Interviewer: The target is a CBM-cenC domain-containing protein from Verrucomicrobiota: MNSSRKCIIAGMVLAGAFCLPAWADELPFVNPGFEQNAEGWKASKEDTANNLSSVQAEAAHSGQFGLRVEQGDGGPGSWMESSRLEVTPGKSYHLSFWARSLNQGGAGVWLMFKDAEGKKVEVPAEMAARQITQGVNAWTEYTMDFVAPQGAEFVTFAVHCYSQRPCLADFDDFSLVAN

The starting design is a 75-residue minibinder: MSRRDRRLIRLLRKLVRTSPAAREDAEAILSDPKLLEAFIRYYDEGVGPDPFLDDQDLEALIYIYVMQFMKKVSQ

Computed backbone of the complex, before any changes:
């Protein structure tokens, strides 16, 4: 149940507000709140083999489920990647997700851009990732504003905890809006 | 100096060339051997070797750590 987190006001634009006007384009993010388990999300071989990323009720910010990323010391690192979304080069986007960090491990969300042939497209370092704040147990909304780089046709988002470090973090309620 | 440290330094130099937002801070780190040593320790404490991140992905993480580190040392 995610309806309370969006404010859509038809025909009104609130200056500096977090509310999205009715004409803002929310992109068709597949399974952004993990309510269909891991449908639309693909874990790396290492993540799957070690059960690092899993959909759990304990990881829910809203609804029944969220994504838990859990790794002990010395682990290989997690990688859980969304289905691709179409982007237009030069257009601005706003990503939002909710997360909490339950230990001092490092984790974040990475922007992965591909061209029409599936080749990786470079993006400026300052726009390419968002680390969540380590040890902040309260659910926090994280945002990333980015411009799709020249040549980019697609974007995906990877939930990643760093190799060899312990991690316990939850992610839920992804949203991508074109500005 | 380890292979990992050499890769980190190479990517710091790339940030100087390609990231206006990080240029001043990355250059400050690279130009002061004591500051560079402290940054390497700070980064290594936060990040293990990461096979998922190619150089382009790793630049984003290094950017984050540059900004965090320089904020810390300026206090």
């Amino acid at each position: 149940m995610n309806s309370s987190r969006k404010c859509i006001i038809a025909g009104m634009v609130l200056a500096g507000a977090f509310c999205l006007p009715a004409w803002a384009d929310e992109l068709p993010f597949v399974n952004p709140g993990f309510e269909q388990n891991a449908e639309g999300w693909k874990a790396s071989k290492e993540d799957t083999a070690n059960n690092l990323s899993s959909v759990q009720a304990e990881a829910a910010h809203s609804g029944q489920f969220g994504l838990r990323v859990e790794q002990g010391d010395g682990g290989p690192g997690s990688w859980m990647e969304s289905s691709r979304l179409e982007v237009t080069p030069g257009k601005s986007y706003h990503l939002s997700f909710w997360a909490r960090s339950l230990n001092q491990g490092g984790a974040g969300v990475w922007l992965m851009f591909k061209d029409a042939e599936g080749k990786k497209v470079e993006v400026p370092a300052e726009m390419a990732a968002r680390q969540i704040t380590q040890g902040v147990n309260a659910w926090t909304e994280y945002t990333m504003d980015f411009v799709a780089p020249q040549g980019a046709e697609f974007v995906t988002f990877a939930v990643h905890c760093y190799s060899q470090r312990p991690c316990l973090a939850d992610f839920d309620d992804f949203s991508l809006v074109a500005n | 100096m380890s292979r990992r440290d050499r890769r980190l330094i190479r990517l710091l130099r790339k940030l100087v060339r390609t990231s206006p937002a990080a240029r001043e801070d990355a250059e400050a780190i690279l130009s002061d051997p004591k500051l560079l040593e402290a940054f390497i320790r700070y980064y290594d404490e936060g990040v293990g070797p990461d096979p998922f991140l190619d150089d382009q992905d790793l630049e984003a993480l290094i950017y984050i750590y540059v900004m965090q580190f320089m904020k810390k040392v300026s206090q």

Where do they meet?

Designer: The binder's fourth helix and the loop before it lie against the target's Trp79, Trp110, His160 and Tyr162, with Lys120, Glu122 and Glu126 nearby. All structures and outcomes here are computed, and none is measured by experiment.

Interviewer: With the starting design as the baseline, what does P49N do?

Designer: Pro49, in the binder's loop, rests against the target's Gln164 and makes a backbone hydrogen bond to Ser163. Predicted binding is much weaker with asparagine, and no reliable pose emerges. Proline's rigid ring may help hold the loop in shape.

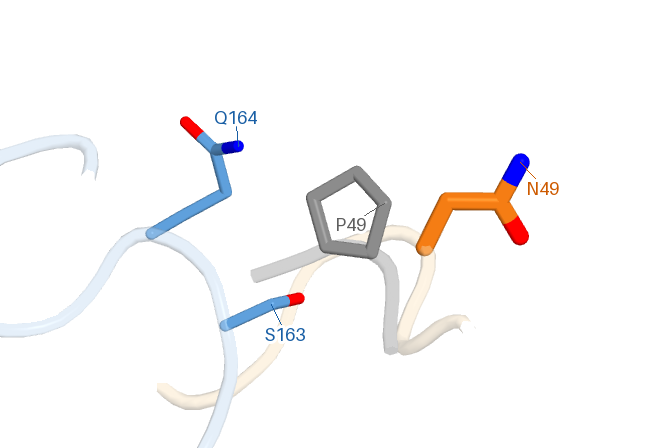
P49N beside the target's Ser163 and Gln164, with the old side chain gray, the new one orange and target residues blue. Here and below, any dashes link polar atoms that lie close in one sampled model; only those that persist from model to model count as bonds in the text.

Interviewer: What about D54A with I64T?

Designer: The loop's Asp54 forms a salt bridge with the target's Lys120, and Ile64 in helix 4 sits against its Ala129 and Gln131. This mutant is predicted to bind far worse, with its placement uncertain. Losing either the charge or the nonpolar bulk could be responsible.

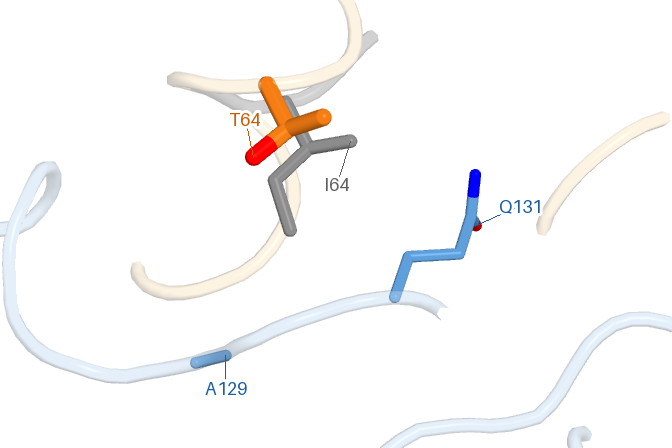
I64T laid onto the baseline's pose, near the target's Ala129 and Gln131.

Interviewer: And L53I?

Designer: Leu53 in the loop nestles against the target's Trp79, Trp110 and His160. Isoleucine makes predicted binding much weaker and leaves no dependable pose. It is equally large but branches closer to the backbone, so shape probably matters among these rings.

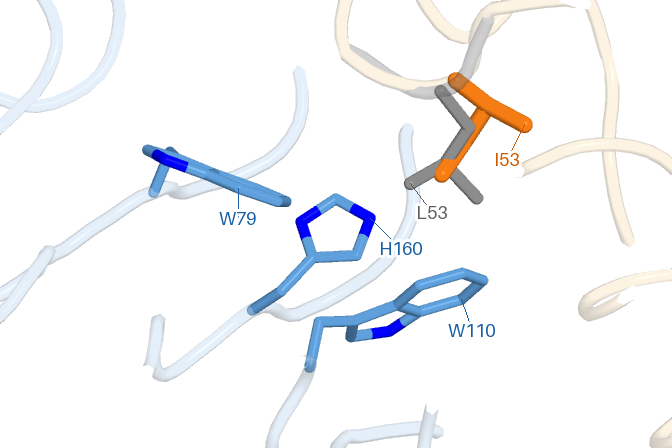
L53I with the target's Trp79, Trp110 and His160.

Interviewer: How does V47D fare?

Designer: Val47, also in the loop, leans on the target's Tyr162. The mutant is predicted to bind much worse and cannot be placed with confidence. A carboxylate favors water, so it is likely a poor partner for that aromatic ring.

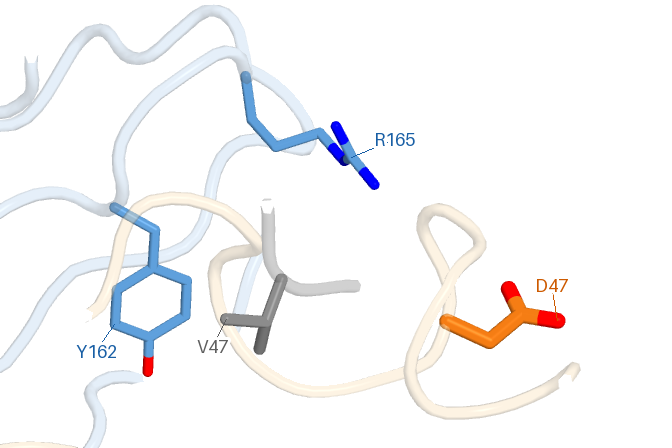
V47D laid onto the baseline's pose, near the target's Tyr162 and Arg165.

Interviewer: What happens with A21L and L61M together?

Designer: Ala21 in helix 2 has no consistent target contact, while Leu61 in helix 4 touches the target's Trp110 and Tyr162. Predicted binding is weaker. Met61 keeps both partners and Leu21 reaches the target's Glu126, but three contacts disappear: binder Lys14 to Glu122, Asp44 to Arg165, and Val47 to Tyr162. Either mutation might be shifting the binder.

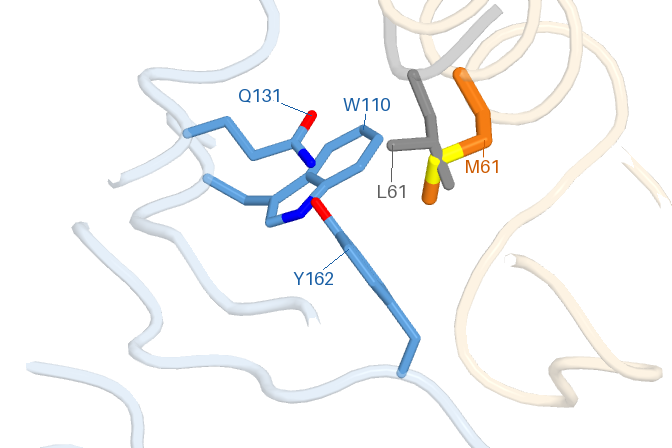
L61M among the target's Trp110, Gln131 and Tyr162.

Interviewer: And G46N with F52Q?

Designer: The binder's Gly46, in helix 3, only grazes the target's Tyr162 and Arg165. Its loop residue Phe52 lies against the target's Ser44, Glu46, Gly77, Trp79 and His160. Predicted binding is much stronger, and this mutant becomes the baseline.

Gln52 hydrogen-bonds to the target's Ser44, Glu46 and Gly77 backbone while still fitting against Trp79 and His160. Asn46 makes only glancing contact. The binder's Pro51 also meets the target's Pro76, although binder Asp44 loses its backbone bond to Arg165. An amide plausibly satisfies polar groups that a phenyl ring merely covers, but neither mutation appears alone, so the credit belongs to the pair.

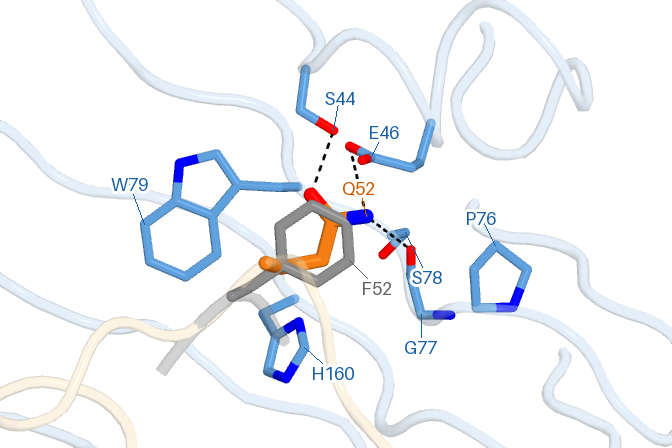
F52Q with the target's Ser44, Glu46, Gly77, Trp79 and His160.

Interviewer: On that baseline, what does A21V do?

Designer: The binder's Ala21 now touches the target's Glu126. With valine, the design is predicted to bind far worse and has no trustworthy pose. Crowding is possible in this particular baseline, though one small contact hardly explains so large a drop.

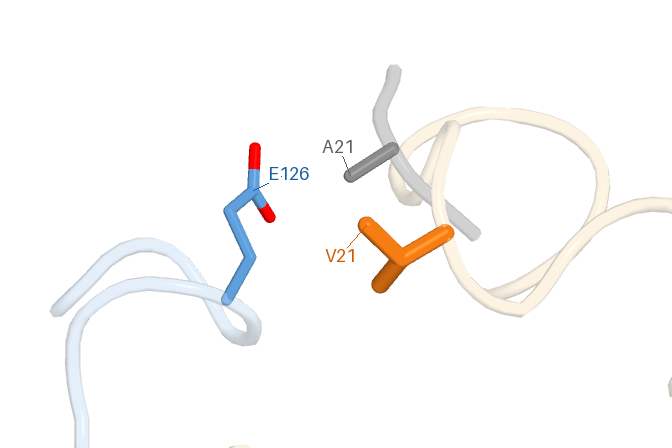
A21V beside the target's Glu126.

Interviewer: How about D50I with E59D?

Designer: Asp50 in the loop hydrogen-bonds to the target's His160 and touches Ser163. Glu59 in helix 4 rests on the target's Ala125, close to the like-charged Glu122. Predicted binding is much weaker, and the pose is unresolved. Isoleucine cannot make that side-chain hydrogen bond, while aspartate keeps the negative charge and is less suited to a helix. Either could contribute.

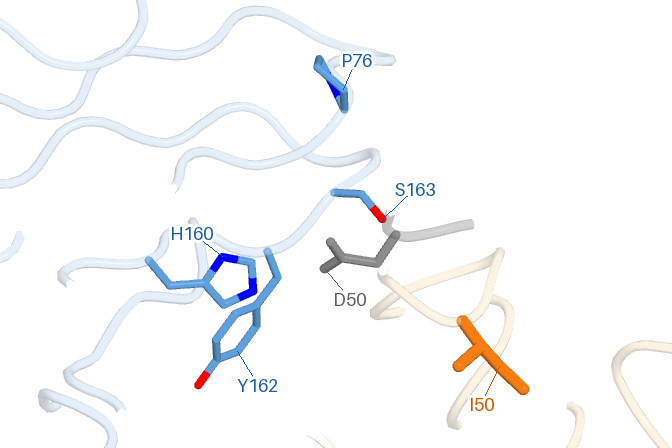
D50I laid onto the baseline's pose, near the target's Pro76, His160, Tyr162 and Ser163.

Interviewer: What does L61A do?

Designer: The binder's Leu61 still sits against the target's Trp110 and Tyr162. The alanine mutant is predicted to bind better and takes over as the baseline. Ala61 touches only Tyr162, but the binder's loop gains contacts: Pro49 with Gln164, Asp50 with the Ser163 backbone, and Leu53 with Tyr162. A smaller side chain may let the loop settle closer, room that the earlier methionine would not provide.

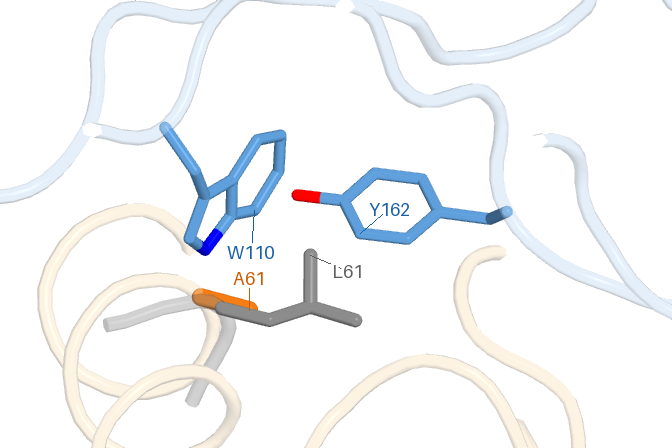
L61A with the target's Trp110 and Tyr162.

Interviewer: And Y63H?

Designer: Tyr63 in helix 4 covers the target's Ala125 and Glu126. Histidine leaves predicted binding much weaker. It touches the same residues, but the binder's Ser19 loses its hydrogen bond to Glu126, and a backbone bond to Ser163 is lost at Pro49 and gained at Val47. The smaller, more polar ring may support this edge of the interface less well.

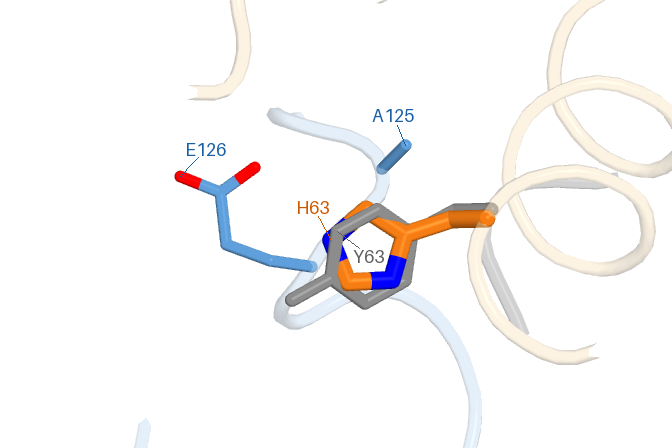
Y63H against the target's Ala125 and Glu126.

Interviewer: What about I9V with Q68K?

Designer: Ile9 in helix 1 makes no lasting target contact, and Gln68 in helix 4 just brushes the target's Gln131. Predicted binding is about the same, so the baseline stays. Val9 remains away from the target, Lys68 hydrogen-bonds to its Gln134, and binder Val47 adds a backbone bond to Ser163. A hydrogen bond at the rim may gain little because water competes for it.

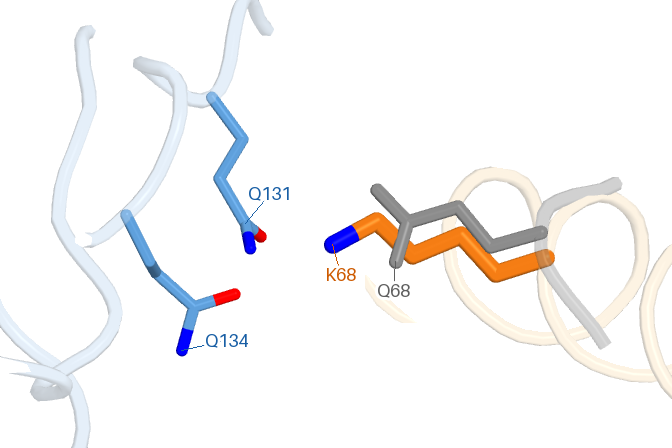
Q68K near the target's Gln131 and Gln134.

Interviewer: Suppose Q68K is paired with D44N?

Designer: The binder's Asp44, in helix 3, has no regular partner in this baseline, and Gln68 again skims the target's Gln131. Predicted binding is essentially unchanged. Lys68 finds Gln134, Asn44 stays free, and binder Gln52 adds packing against the target's Glu46. These seem to be minor adjustments.

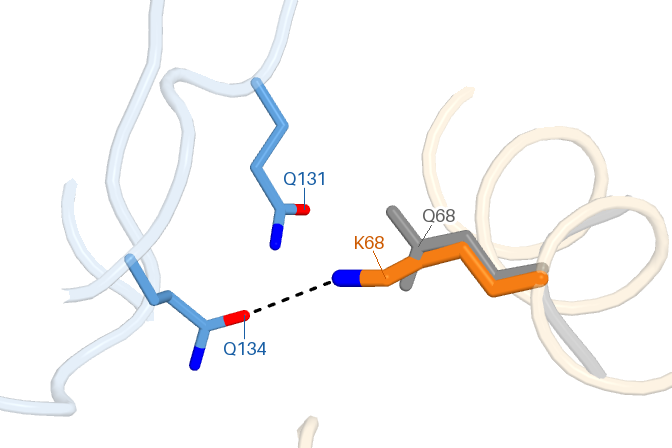
Q68K, from the mutant with D44N, beside the target's Gln131 and Gln134.

Interviewer: And D44N alone?

Designer: It replaces that same unpartnered aspartate, and the mutant is predicted to bind about as well as the baseline. Asn44 likewise has no steady contact, and Gln52 again packs against the target's Glu46. The charge at binder position 44 appears dispensable here.

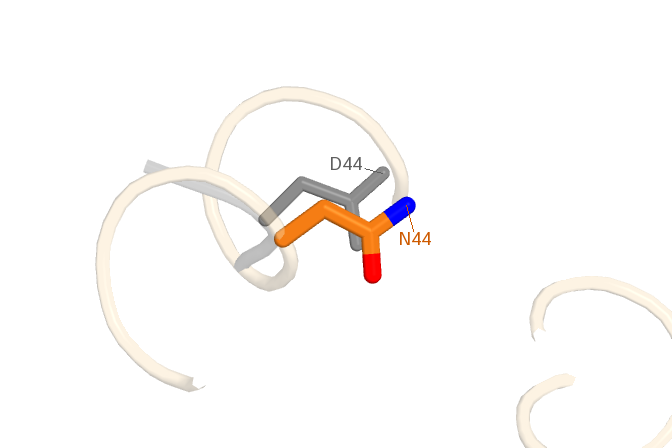
D44N, with no target residue close enough to be drawn.

Interviewer: How does S19A with Y63H fare?

Designer: Ser19, in the loop after helix 1, hydrogen-bonds to the target's Glu126, and Tyr63 lies over Ala125 and Glu126. This mutant is predicted to bind far worse. Ala19 lacks the hydroxyl and scarcely reaches Glu126, while His63 keeps both neighbors. The binder's Pro49 again loses its bond to Ser163, though Val47 and Asp50 gain backbone bonds there. Y63H is very costly alone, so the share due to S19A is unclear.

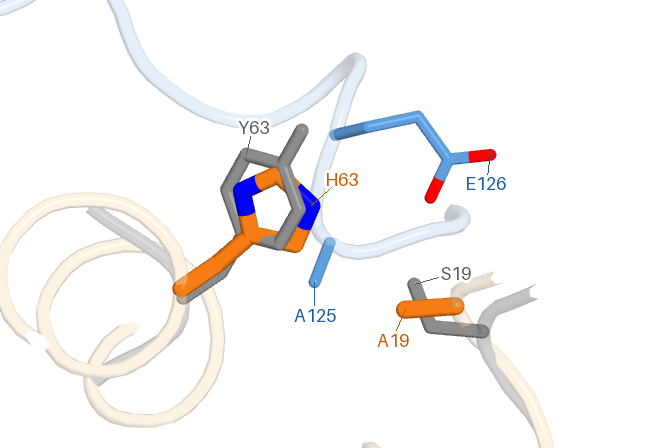
Y63H and S19A near the target's Ala125 and Glu126.

Interviewer: What does G48H do?

Designer: Gly48 in the binder's loop lightly touches the target's Ser163 and Gln164. Predicted binding is much weaker with histidine, and no convincing pose remains. There may be no room for a ring, or the loop may need backbone angles that glycine adopts most easily.

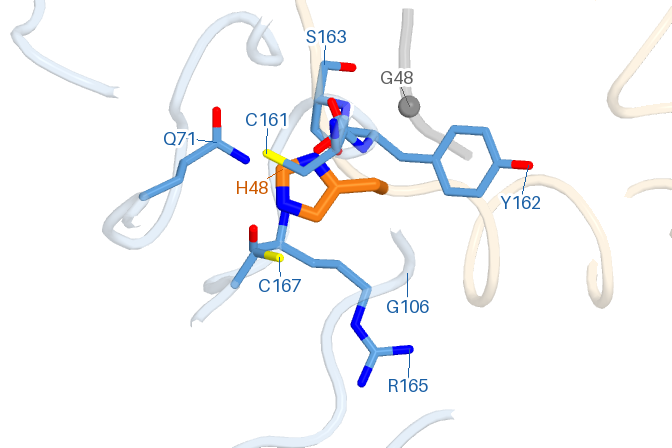
G48H laid onto the baseline's pose, near the target's Cys161, Tyr162, Ser163 and Arg165.

Interviewer: And A21V with D44N?

Designer: In this baseline, neither Ala21 nor Asp44 of the binder holds a steady target contact. Predicted binding hardly changes. Val21 grazes the target's Glu126, and Asn44 its Gln164. A21V is very costly before L61A, when Ala21 touches Glu126, so its effect seems to depend on context. Either L61A or D44N could account for the difference.

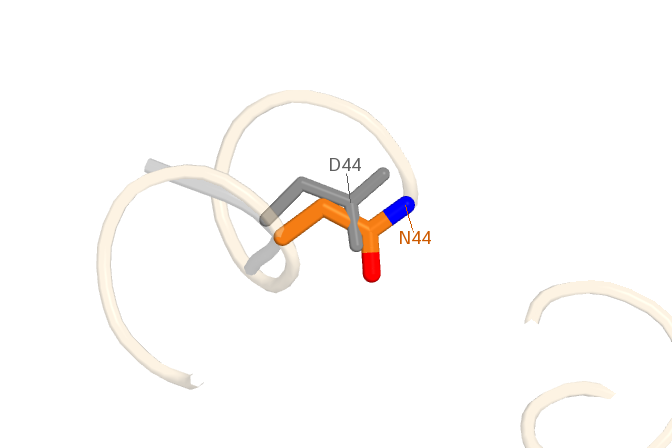
D44N, from the mutant with A21V, with no target residue near enough to show.

Interviewer: What about Q68K by itself?

Designer: The binder's Gln68 has only its faint contact with the target's Gln131. With lysine, predicted binding stays level. The hydrogen bond to Gln134 returns, and binder Val47 and Asp50 add backbone bonds to Ser163. Extra contacts evidently need not improve the prediction.

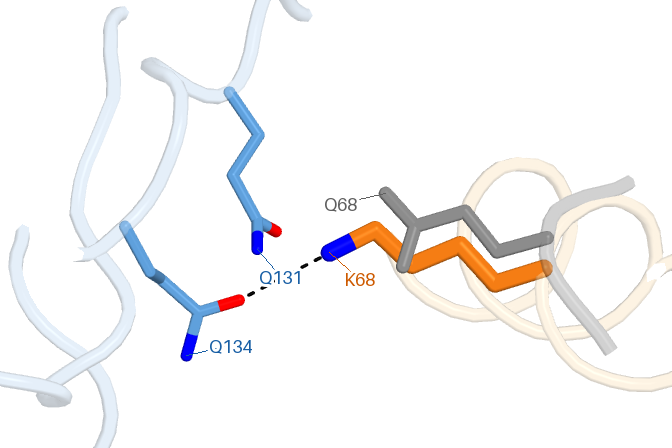
Q68K alone, with the target's Gln131 and Gln134.

Interviewer: Which design is best overall?

Designer: The one carrying G46N, F52Q and L61A. It has a confidently modelled interface and is predicted to bind far better than the start.

Its sequence is: MSRRDRRLIRLLRKLVRTSPAAREDAEAILSDPKLLEAFIRYYDENVGPDPQLDDQDLEAAIYIYVMQFMKKVSQ

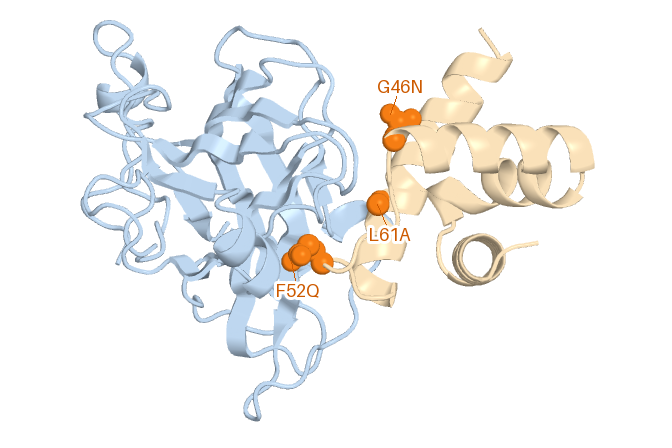
The whole final complex, with the target pale blue, the binder pale orange and the side chains that differ from the start as orange spheres.

Interviewer: So what does this target want from a binder?

Designer: The predictions favor a precisely shaped binder loop: nonpolar Val47 on the target's Tyr162, Gly48 and Pro49 beside Ser163, and Leu53 among Trp79, His160 and Tyr162. They favor glutamine at binder position 52, together with Asn46, offering hydrogen bonds to the target's Ser44, Glu46 and Gly77. In helix 4 they favor small Ala61 by the target's Tyr162 and aromatic Tyr63 over Ala125 and Glu126.

The best design also keeps Asp50 bonded to the target's His160, Asp54 and Asp57 paired with Lys120, and Ile64 against Ala129 and Gln131, though no mutant isolates their contributions. Binder positions 9, 44 and 68 tolerate the substitutions tried. The predictions argue against a negative charge at binder position 47, a bulky ring at 48, asparagine at 49, isoleucine at 53 and histidine at 63.